The starting design is a nanobody that sits against an archaeal HNH endonuclease, using all three CDR loops and part of its framework. Every structure and effect described here comes from a prediction model, not from measurement, and real binding may differ.

Target: MSCYHLIKIKKSTNPDKKLMAIFEDCHTDRRKTVHFGAAGMSDYTIHKDPERKKRYMTRHKSRENWRDPTSAGALSRWILWNKPGLRASIADYKKRFNL

Starting binder: QVQLQESGGGLVQAGGSLRLSCAASGRTSSTNAMGWFRQAPGTEREFVAAIIVRSGRTYYADSVKGRFTISIDKAKNTVYLQMNSLKPEDTAVYYCAALVLSEDVQSTIYWGQGTQVTVSS

Predicted structure:
Amino acid sequence: MSCYHLIKIKKSTNPDKKLMAIFEDCHTDRRKTVHFGAAGMSDYTIHKDPERKKRYMTRHKSRENWRDPTSAGALSRWILWNKPGLRASIADYKKRFNL
Amino acid sequence: QVQLQESGGGLVQAGGSLRLSCAASGRTSSTNAMGWFRQAPGTEREFVAAIIVRSGRTYYADSVKGRFTISIDKAKNTVYLQMNSLKPEDTAVYYCAALVLSEDVQSTIYWGQGTQVTVSS
């Protein structure tokens, strides 16, 4: 049974990624770090353009598992391409996945 | 705490070239990315190009790919936008932007005052 707690979302230590999420396995206390989002100014929390968000969703939906909260695709979708604000998107991500 | 100063705007004929510069000062060591946005009268400010300060990786709007090139001189804290094959629809005020992303994931964008680019047909 896969279960993870979200420990923290913070600036990525990978210079090509924007953020990283740190998870802890509910059973083993082992940690999992997922780097996500292109570092830059092109995500929805920056440009706030609904048409660019729509094109992003069309390109990525069939290739990513947006229902797995620990996947890089889901993290990008729900934190960087969800609401026009970063903090609001993080709050919604946590609520959506009960984290 | 980042100040941005653009230069290099002007009037140019269609098909011509122009190079914009943006000098950054202040607490530039915390800057994650620098880039350019533009705004034509009656429109929203739109993304043009960005460069990641640490990696040098670049991003472009589809409308400018292949014509515009962004680059950075880290020693001078200056970002450049080389604009080639200019079209009348590139006419806009061009704004330099700097993105600072804090460790607690607050993002702040600092803006320059803008430089006018006018492309005549």
């Amino acid at each position: 049974m896969s279960c993870y707690h979200l420990i923290k979302i913070k600036k990525s230590t990978n210079p090509d990624k924007k953020l990283m999420a740190i998870f802890e396995d509910c059973h083993t206390d082992r940690r999992k770090t997922v780097h996500f989002g292109a570092a830059g100014m092109s995500d929805y929390t920056i440009h706030k353009d609904p048409e660019r968000k729509k094109r992003y969703m069309t390109r990525h939906k069939s290739r990513e598992n947006w229902r797995d909260p620990t996947s890089a695709g889901a993290l990008s979708r729900w934190i960087l391409w969800n609401k026009p604000g970063l903090r609001a998107s993080i709050a919604d991500y946590k609520k959506r996945f009960n984290l | 705490q980042v100040q941005l100063q653009e230069s290099g705007g002007g009037l140019v004929q269609a098909g011509g070239s122009l190079r914009l510069s943006c000098a950054a000062s202040g607490r530039t060591s915390s800057t994650n990315a620098m880039g350019w946005f533009r705004q034509a009268p009656g429109t929203e400010r739109e993304f043009v190009a960005a460069i990641i300060v640490r990696s040098g990786r670049t991003y472009y709007a589809d409308s400018v790919k292949g014509r515009f090139t962004i680059s950075i001189d880290k020693a001078k804290n200056t970002v450049y936008l080389q604009m080639n094959s200019l079209k009348p629809e590139d006419t806009a005020v061009y704004y330099c932007a700097a993105l600072v992303l804090s460790e607690d994931v607050q993002s702040t964008i600092y803006w320059g005052q803008g430089t006018q680019v006018t492309v005549s047909s």

Residues are numbered sequentially along each chain, without an antibody scheme. Binder Ala33, Phe37, Phe47, Ala50 and Leu99 gather around Met41, in a target loop. In CDR2, Ile52 and Tyr59 rest on target Ala39 and Ala38, and Ser55 hydrogen-bonds to target Asp16. CDR3 reaches across the target's strands to its helical residues Ile46 and Leu86. Each step mutates the baseline, meaning the best design so far.

Step 1. In CDR3, Val105 touches target Lys10, Leu19 and Leu86, while Ser107 grazes target Ile46. Would V105L with S107I tighten or loosen the modelled grip?

Prediction: Tighten it, and both mutations are kept. Leu105 lies against target Ile9 and Lys10, and Ile107 spans target Ile46 and Leu86. Replacing a small polar residue probably covers these hydrophobic helix residues better, though the mutations' separate effects are unknown.

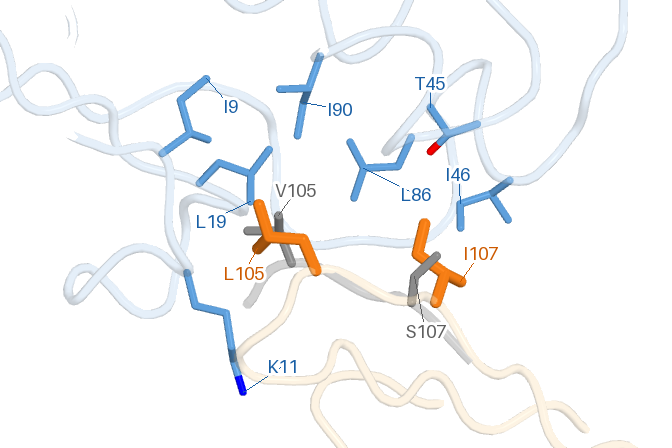
V105L and S107I near target Ile9, Ile46 and Leu86, with old side chains gray, new ones orange and target residues blue. These views use one predicted model apiece and draw its polar contacts as dashes; the discussion ignores those that don't recur across predictions.

Step 2. Binder Ser55 hydrogen-bonds to target Asp16, and binder Leu105 contacts target Ile9 and Lys10. Which way does predicted binding move with S55P and L105A?

Prediction: Sharply downward, so the baseline stands. The model cannot place this variant reliably. Proline removes a hydroxyl and constrains the CDR2 backbone, while alanine gives up hydrophobic surface; either could contribute.

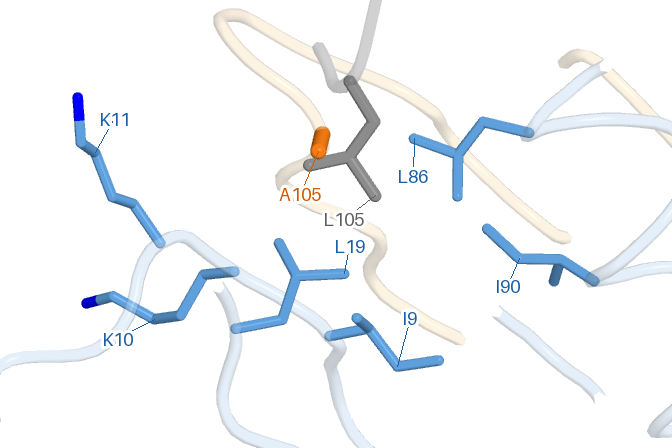
L105A beside target Ile9, Lys10 and Leu19.

Step 3. Binder Ile52 rests on target Ala39, and binder Leu105 on target Ile9 and Lys10. Compared with the baseline, does I52L with L105A improve binding?

Prediction: No, computed binding declines, and the pair is dropped. Leu52 still touches target Ala39, but Ala105 keeps only target Lys10. Nearby, binder Glu103 trades its salt bridge with target Lys11 for a backbone hydrogen bond. The shorter side chain may let CDR3 settle differently.

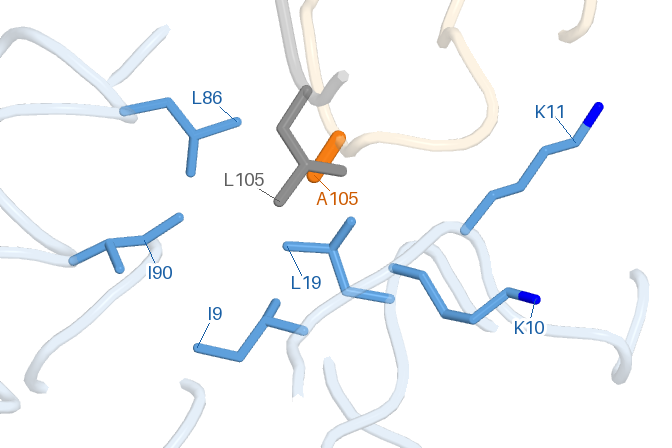
L105A with target Ile9, Lys10 and Lys11.

Step 4. Arg57, in CDR2, lies against target Asp16. Would R57N be preferred over the baseline for engaging the target?

Prediction: No, the baseline is expected to bind better. Asn57 hydrogen-bonds to target Asp16, but binder Tyr59 loses target Gly40. A neutral hydrogen bond probably does not make up for removing a positive charge beside the aspartate.

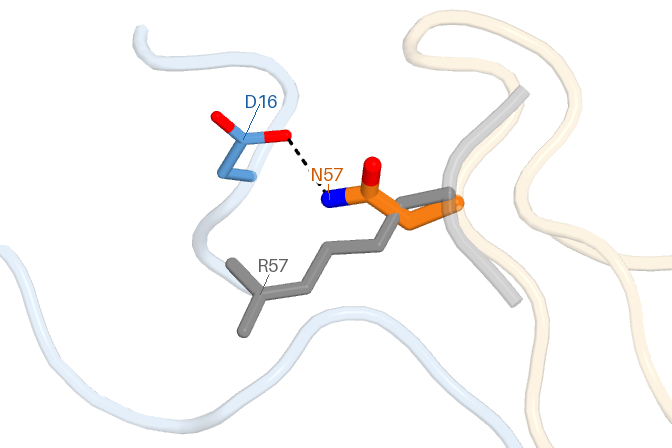
R57N next to target Asp16.

Step 5. Binder Ile52 contacts Ala39 in the target loop. In which direction does I52A shift affinity?

Prediction: Upward; modelled affinity rises, and Ala52 joins the baseline. It still reaches target Ala39. Binder Arg54 and Ser55 gain hydrogen bonds to the backbone of target Ser12 and Pro15, respectively, and binder Ala33 meets target Gly40. Less bulk apparently lets CDR2 sit closer.

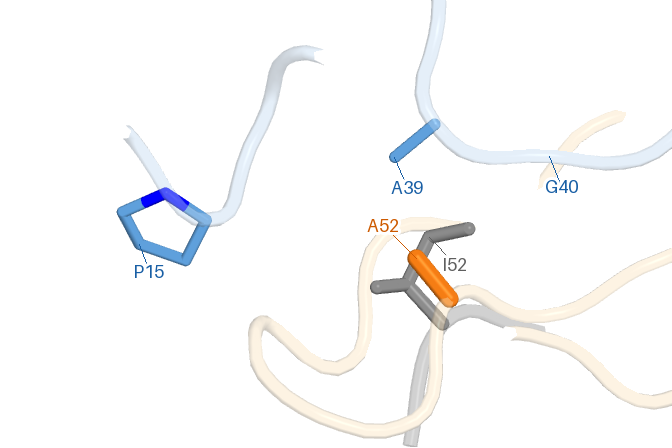
I52A near target Pro15, Ala39 and Gly40.

Step 6. In CDR3, Glu103 forms a salt bridge with target Lys11, and Ile109 leans on target Ile46. Would E103D with I109A tighten or loosen the modelled grip?

Prediction: Loosen it, so neither is adopted. Asp103 preserves the bridge, but Ala109 has no lasting contact. Binder Phe47 leaves target Met41 and Ser42, and binder Glu44 approaches the like-charged target Asp49. Lost packing and repulsion are plausible causes.

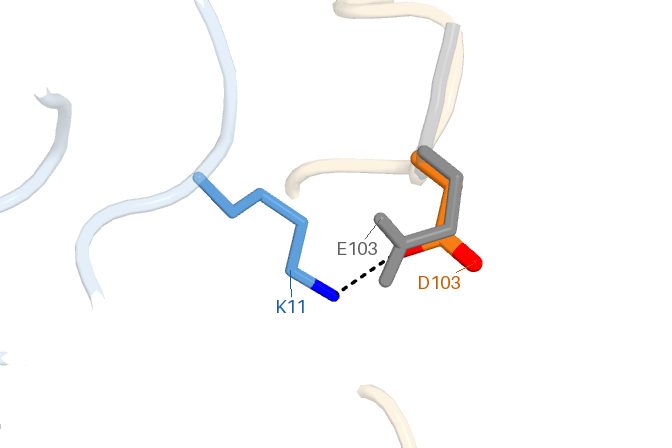
E103D beside target Lys11.

Step 7. Leu99, in CDR3, touches target Met41 and Ile46, while binder Glu103 pairs with target Lys11. Which way does predicted binding move with L99Y and E103D?

Prediction: Upward, and both are carried forward. Tyr99 keeps leucine's contacts, reaches target Lys18 and hydrogen-bonds to the backbone of target Ala39. Asp103 retains the salt bridge. The added contacts suggest that a ring with a hydroxyl suits this site, although tyrosine is not tested alone.

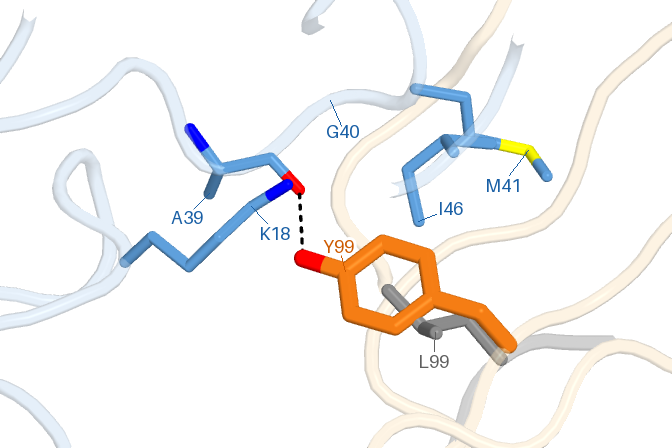
L99Y among target Lys18, Ala39, Met41 and Ile46.

Step 8. Binder Tyr99 holds those contacts, and binder Leu105 now touches target Ile9, Lys10 and Ile90. Does Y99I with L105S improve on the baseline's binding?

Prediction: No, expected binding falls steeply, and both are discarded. No dependable pose emerges. Isoleucine cannot supply tyrosine's side-chain hydrogen bond, and serine is presumably too small and polar for the target's isoleucines.

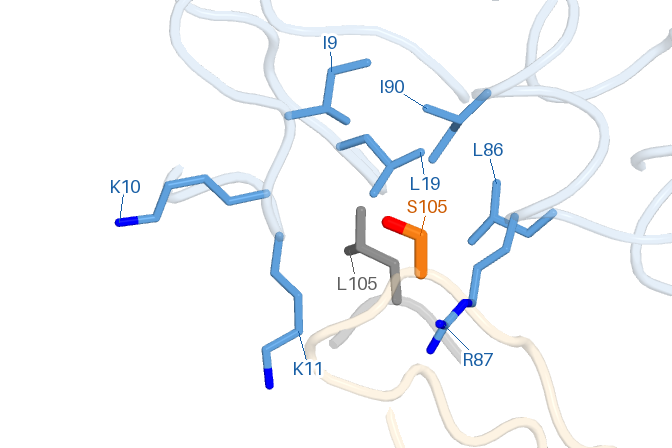
L105S, laid onto the earlier design's pose, near target Ile9, Lys10 and Ile90.

Step 9. Binder Tyr59 covers target Ala38 and Gly40 and hydrogen-bonds to the backbone of target Ala39. Binder Leu105 meets target Ile9, Lys10 and Ile90. Would Y59S with L105H be preferred over the baseline?

Prediction: No, the baseline is computed to bind far better. The nanobody takes a different pose, with Ser59 on target Pro15 and His105 lacking a consistent partner. Weakening hydrophobic anchors in both CDR2 and CDR3 may release the original arrangement.

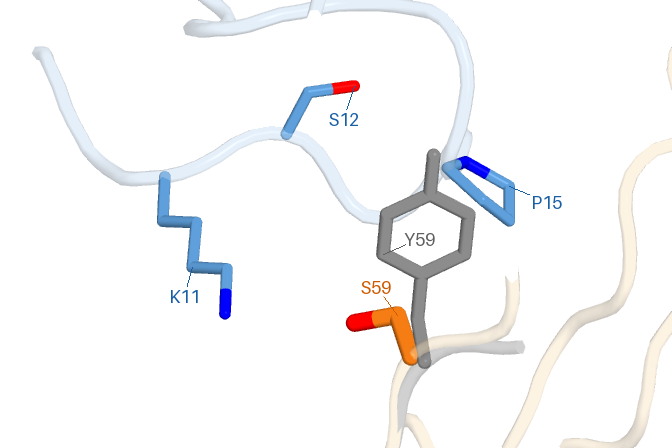
Y59S near target Lys11, Ser12 and Pro15, with the old binder laid onto the new pose.

Step 10. Binder Ala52 touches target Ala39, and binder Tyr59 runs along the same target loop. In which direction do A52W and Y59N shift affinity?

Prediction: Downward; modelled affinity drops greatly, leaving the baseline in place. The variant's placement is uncertain. Tryptophan may crowd a site where trimming helped, and asparagine lacks tyrosine's broad ring.

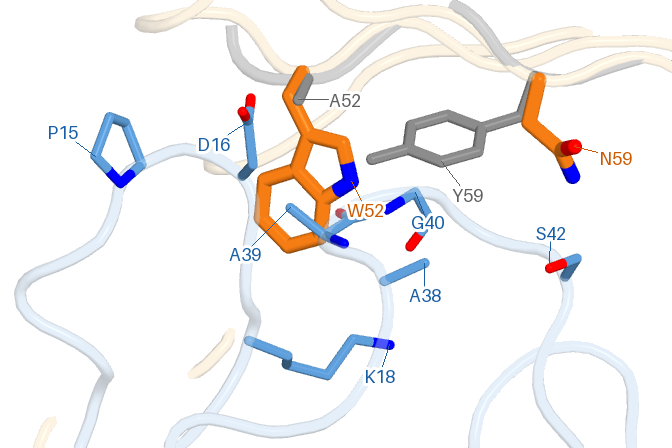
A52W and Y59N, laid onto the earlier design's pose, by target Ala38, Ala39 and Gly40.

Step 11. Binder Met34 and Ser102 only brush target Met41 and Lys11, respectively. Binder Tyr59 lines the loop around target Ala39, and binder Gln106 rests on target Arg87. Would M34N, Y59L, S102H and Q106D together tighten or loosen the modelled grip?

Prediction: Loosen it greatly, and none is kept. Without a trustworthy pose, contacts cannot identify the cause. Losing tyrosine's hydrogen bond could matter, as could making position 34 polar, since it usually faces a nanobody's core.

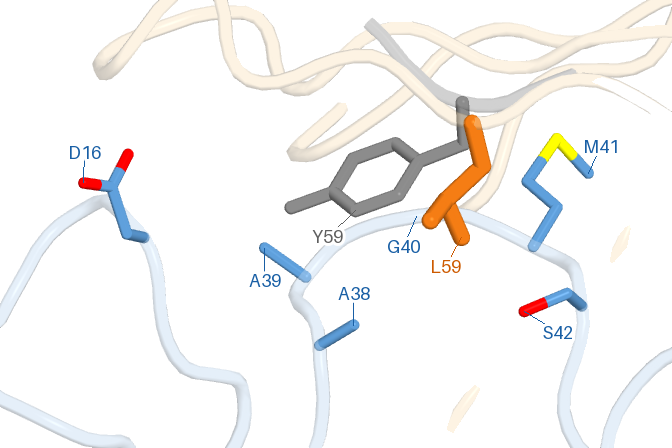
Y59L, laid onto the earlier design's pose, near target Ala38, Ala39 and Gly40.

Step 12. Ser102, in CDR3, makes only glancing contact with target Lys11. Which way does predicted binding move with S102T alone?

Prediction: Far downward, so the baseline is unchanged. Thr102 is just as peripheral, but binder Tyr99 loses its hydrogen bond to target Ala39, and binder Phe47 and Ile107 leave target Met41 and Ile46, respectively. The branched side chain may shift CDR3 in this sequence; its own contacts do not explain the drop.

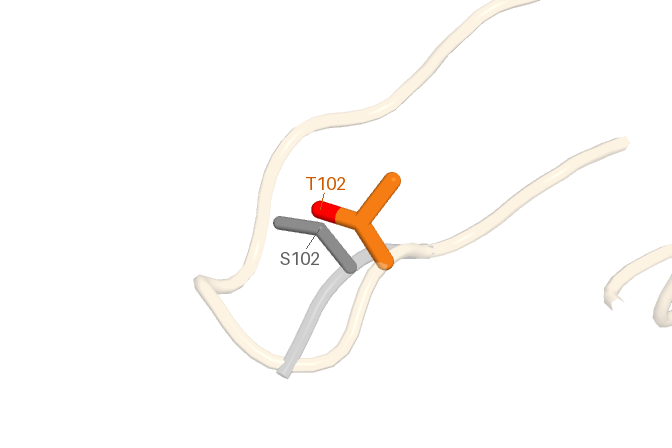
S102T, with no target residue close enough to be drawn.

Step 13. Ser29 and Asn32, in CDR1, have no regular target partners. Binder Ser102 grazes target Lys11, and binder Ile109 contacts target Ile46. Does combining S29F, N32L, S102T and I109A improve binding over the baseline?

Prediction: Yes, computed binding improves, and all four enter the baseline. Leu32 reaches target Lys18, while Phe29, Thr102 and Ala109 make little or no contact. Binder Leu101 also gains target Lys18, and target Met41 exchanges binder Phe37, Phe47 and Ala50 for Tyr59.

Packing along the lysine's hydrocarbon stem may help, but no single mutation can be credited. S102T hurt alone and I109A belonged to a losing pair, so the surrounding sequence seems to matter.

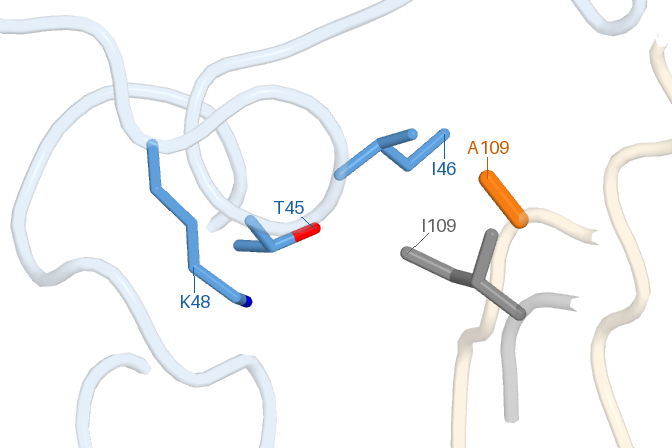
I109A near target Thr45, Ile46 and Lys48.

Step 14. Binder Ala33 touches target Gly40, and binder Tyr59 touches target Gly40 and Met41. Binder Arg54 engages target Ser12 and Pro15. Binder Leu101 lies across target Lys11, Lys18 and Leu19, with a backbone hydrogen bond to the first. Would a variant with A33M, R54E, Y59N and L101Y be preferred?

Prediction: No, the baseline is expected to bind much better. The model settles on no clear arrangement. Added bulk, a reversed charge and a lost ring all alter established contacts, and their effects cannot be separated.

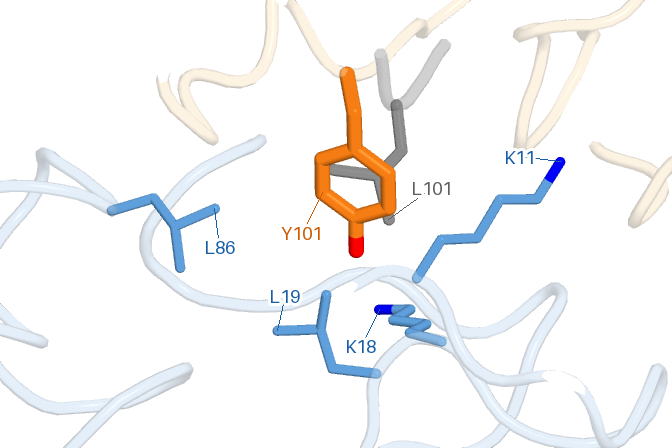
L101Y among target Lys11, Lys18, Leu19 and Leu86.

Step 15. Binder Leu105 sits on the target strand at Ile9 and Lys10. In which direction does L105S alone shift affinity?

Prediction: Downward; modelled affinity falls sharply, and leucine stays. This mutation by itself leaves the pose unresolved. Serine probably cannot cover the nonpolar surface of the target's isoleucine and lysine stem.

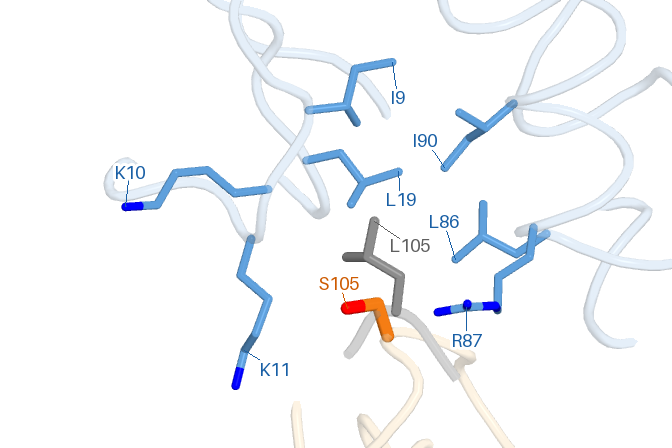
L105S, laid onto the earlier design's pose, with target Ile9, Lys10 and Leu86.

Step 16. Binder Tyr99 contacts target Met41, Ser42 and Ile46, while binder Ile107 contacts target Thr45, Ile46 and Leu86. Would Y99L with I107L tighten or loosen the modelled grip?

Prediction: Loosen it greatly, so both are set aside. Leu99 retains only target Ile46, Leu107 loses target Thr45, and binder Glu44 nears target Asp49. Both replacements are hydrophobic, suggesting that reach and shape matter too.

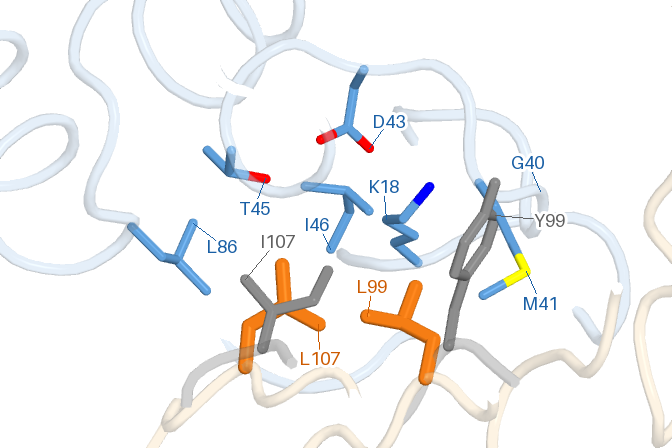
Y99L and I107L near target Met41, Thr45, Ile46 and Leu86.

Step 17. Binder Asp103 forms a salt bridge with target Lys11, and binder Leu105 rests on target Ile9 and Lys10. Which way does predicted binding move with D103A and L105V?

Prediction: Steeply downward, and the baseline holds. No reliable pose is found. Alanine cannot form the bridge and valine has less reach, so together they may weaken the hold on this strand.

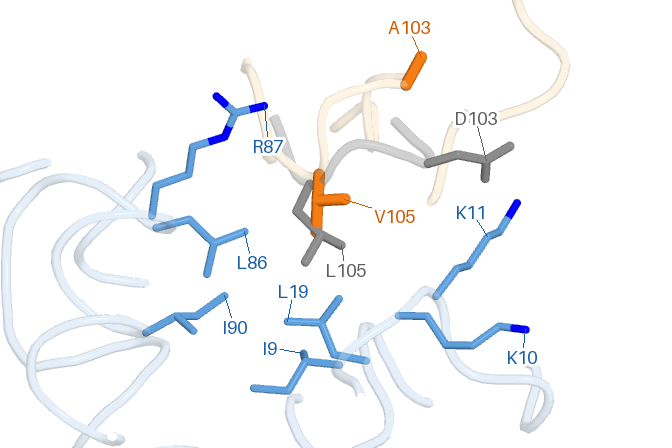
D103A and L105V beside target Ile9, Lys10 and Lys11.

The best design overall comes from step 13 and is predicted to bind far better than the start, with a confidently modelled interface. It carries S29F, N32L, I52A, L99Y, S102T, E103D, V105L, S107I and I109A.

Final binder: QVQLQESGGGLVQAGGSLRLSCAASGRTFSTLAMGWFRQAPGTEREFVAAIAVRSGRTYYADSVKGRFTISIDKAKNTVYLQMNSLKPEDTAVYYCAAYVLTDDLQITAYWGQGTQVTVSS

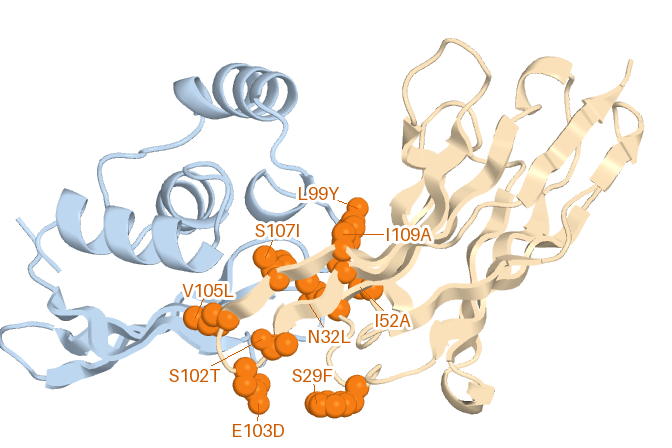
The final complex, with the target pale blue, the binder pale orange and side chains that differ from the start as orange spheres.

Against this target, the predictions favor a CDR3 with well-fitted hydrophobic side chains. Leucine at 105, on target Ile9 and Lys10, has the most direct support. Isoleucine at 107 bridges the target helices, tyrosine at 99 covers target Met41 and Ile46, and leucines at 32 and 101 meet target Lys18. An acidic residue at 103 pairs with target Lys11.

In CDR2, the predictions favor a small residue at 52 and arginine over asparagine at 57, with Arg54 and Ser55 supplying hydrogen bonds. Binder Tyr59 appears worth keeping, although it is only ever replaced alongside other mutations. The predictions argue against a small or polar residue at binder position 105, bulk at 52, and removing the rings at 59 or 99. Even a mild mutation like S102T is best judged within its full sequence.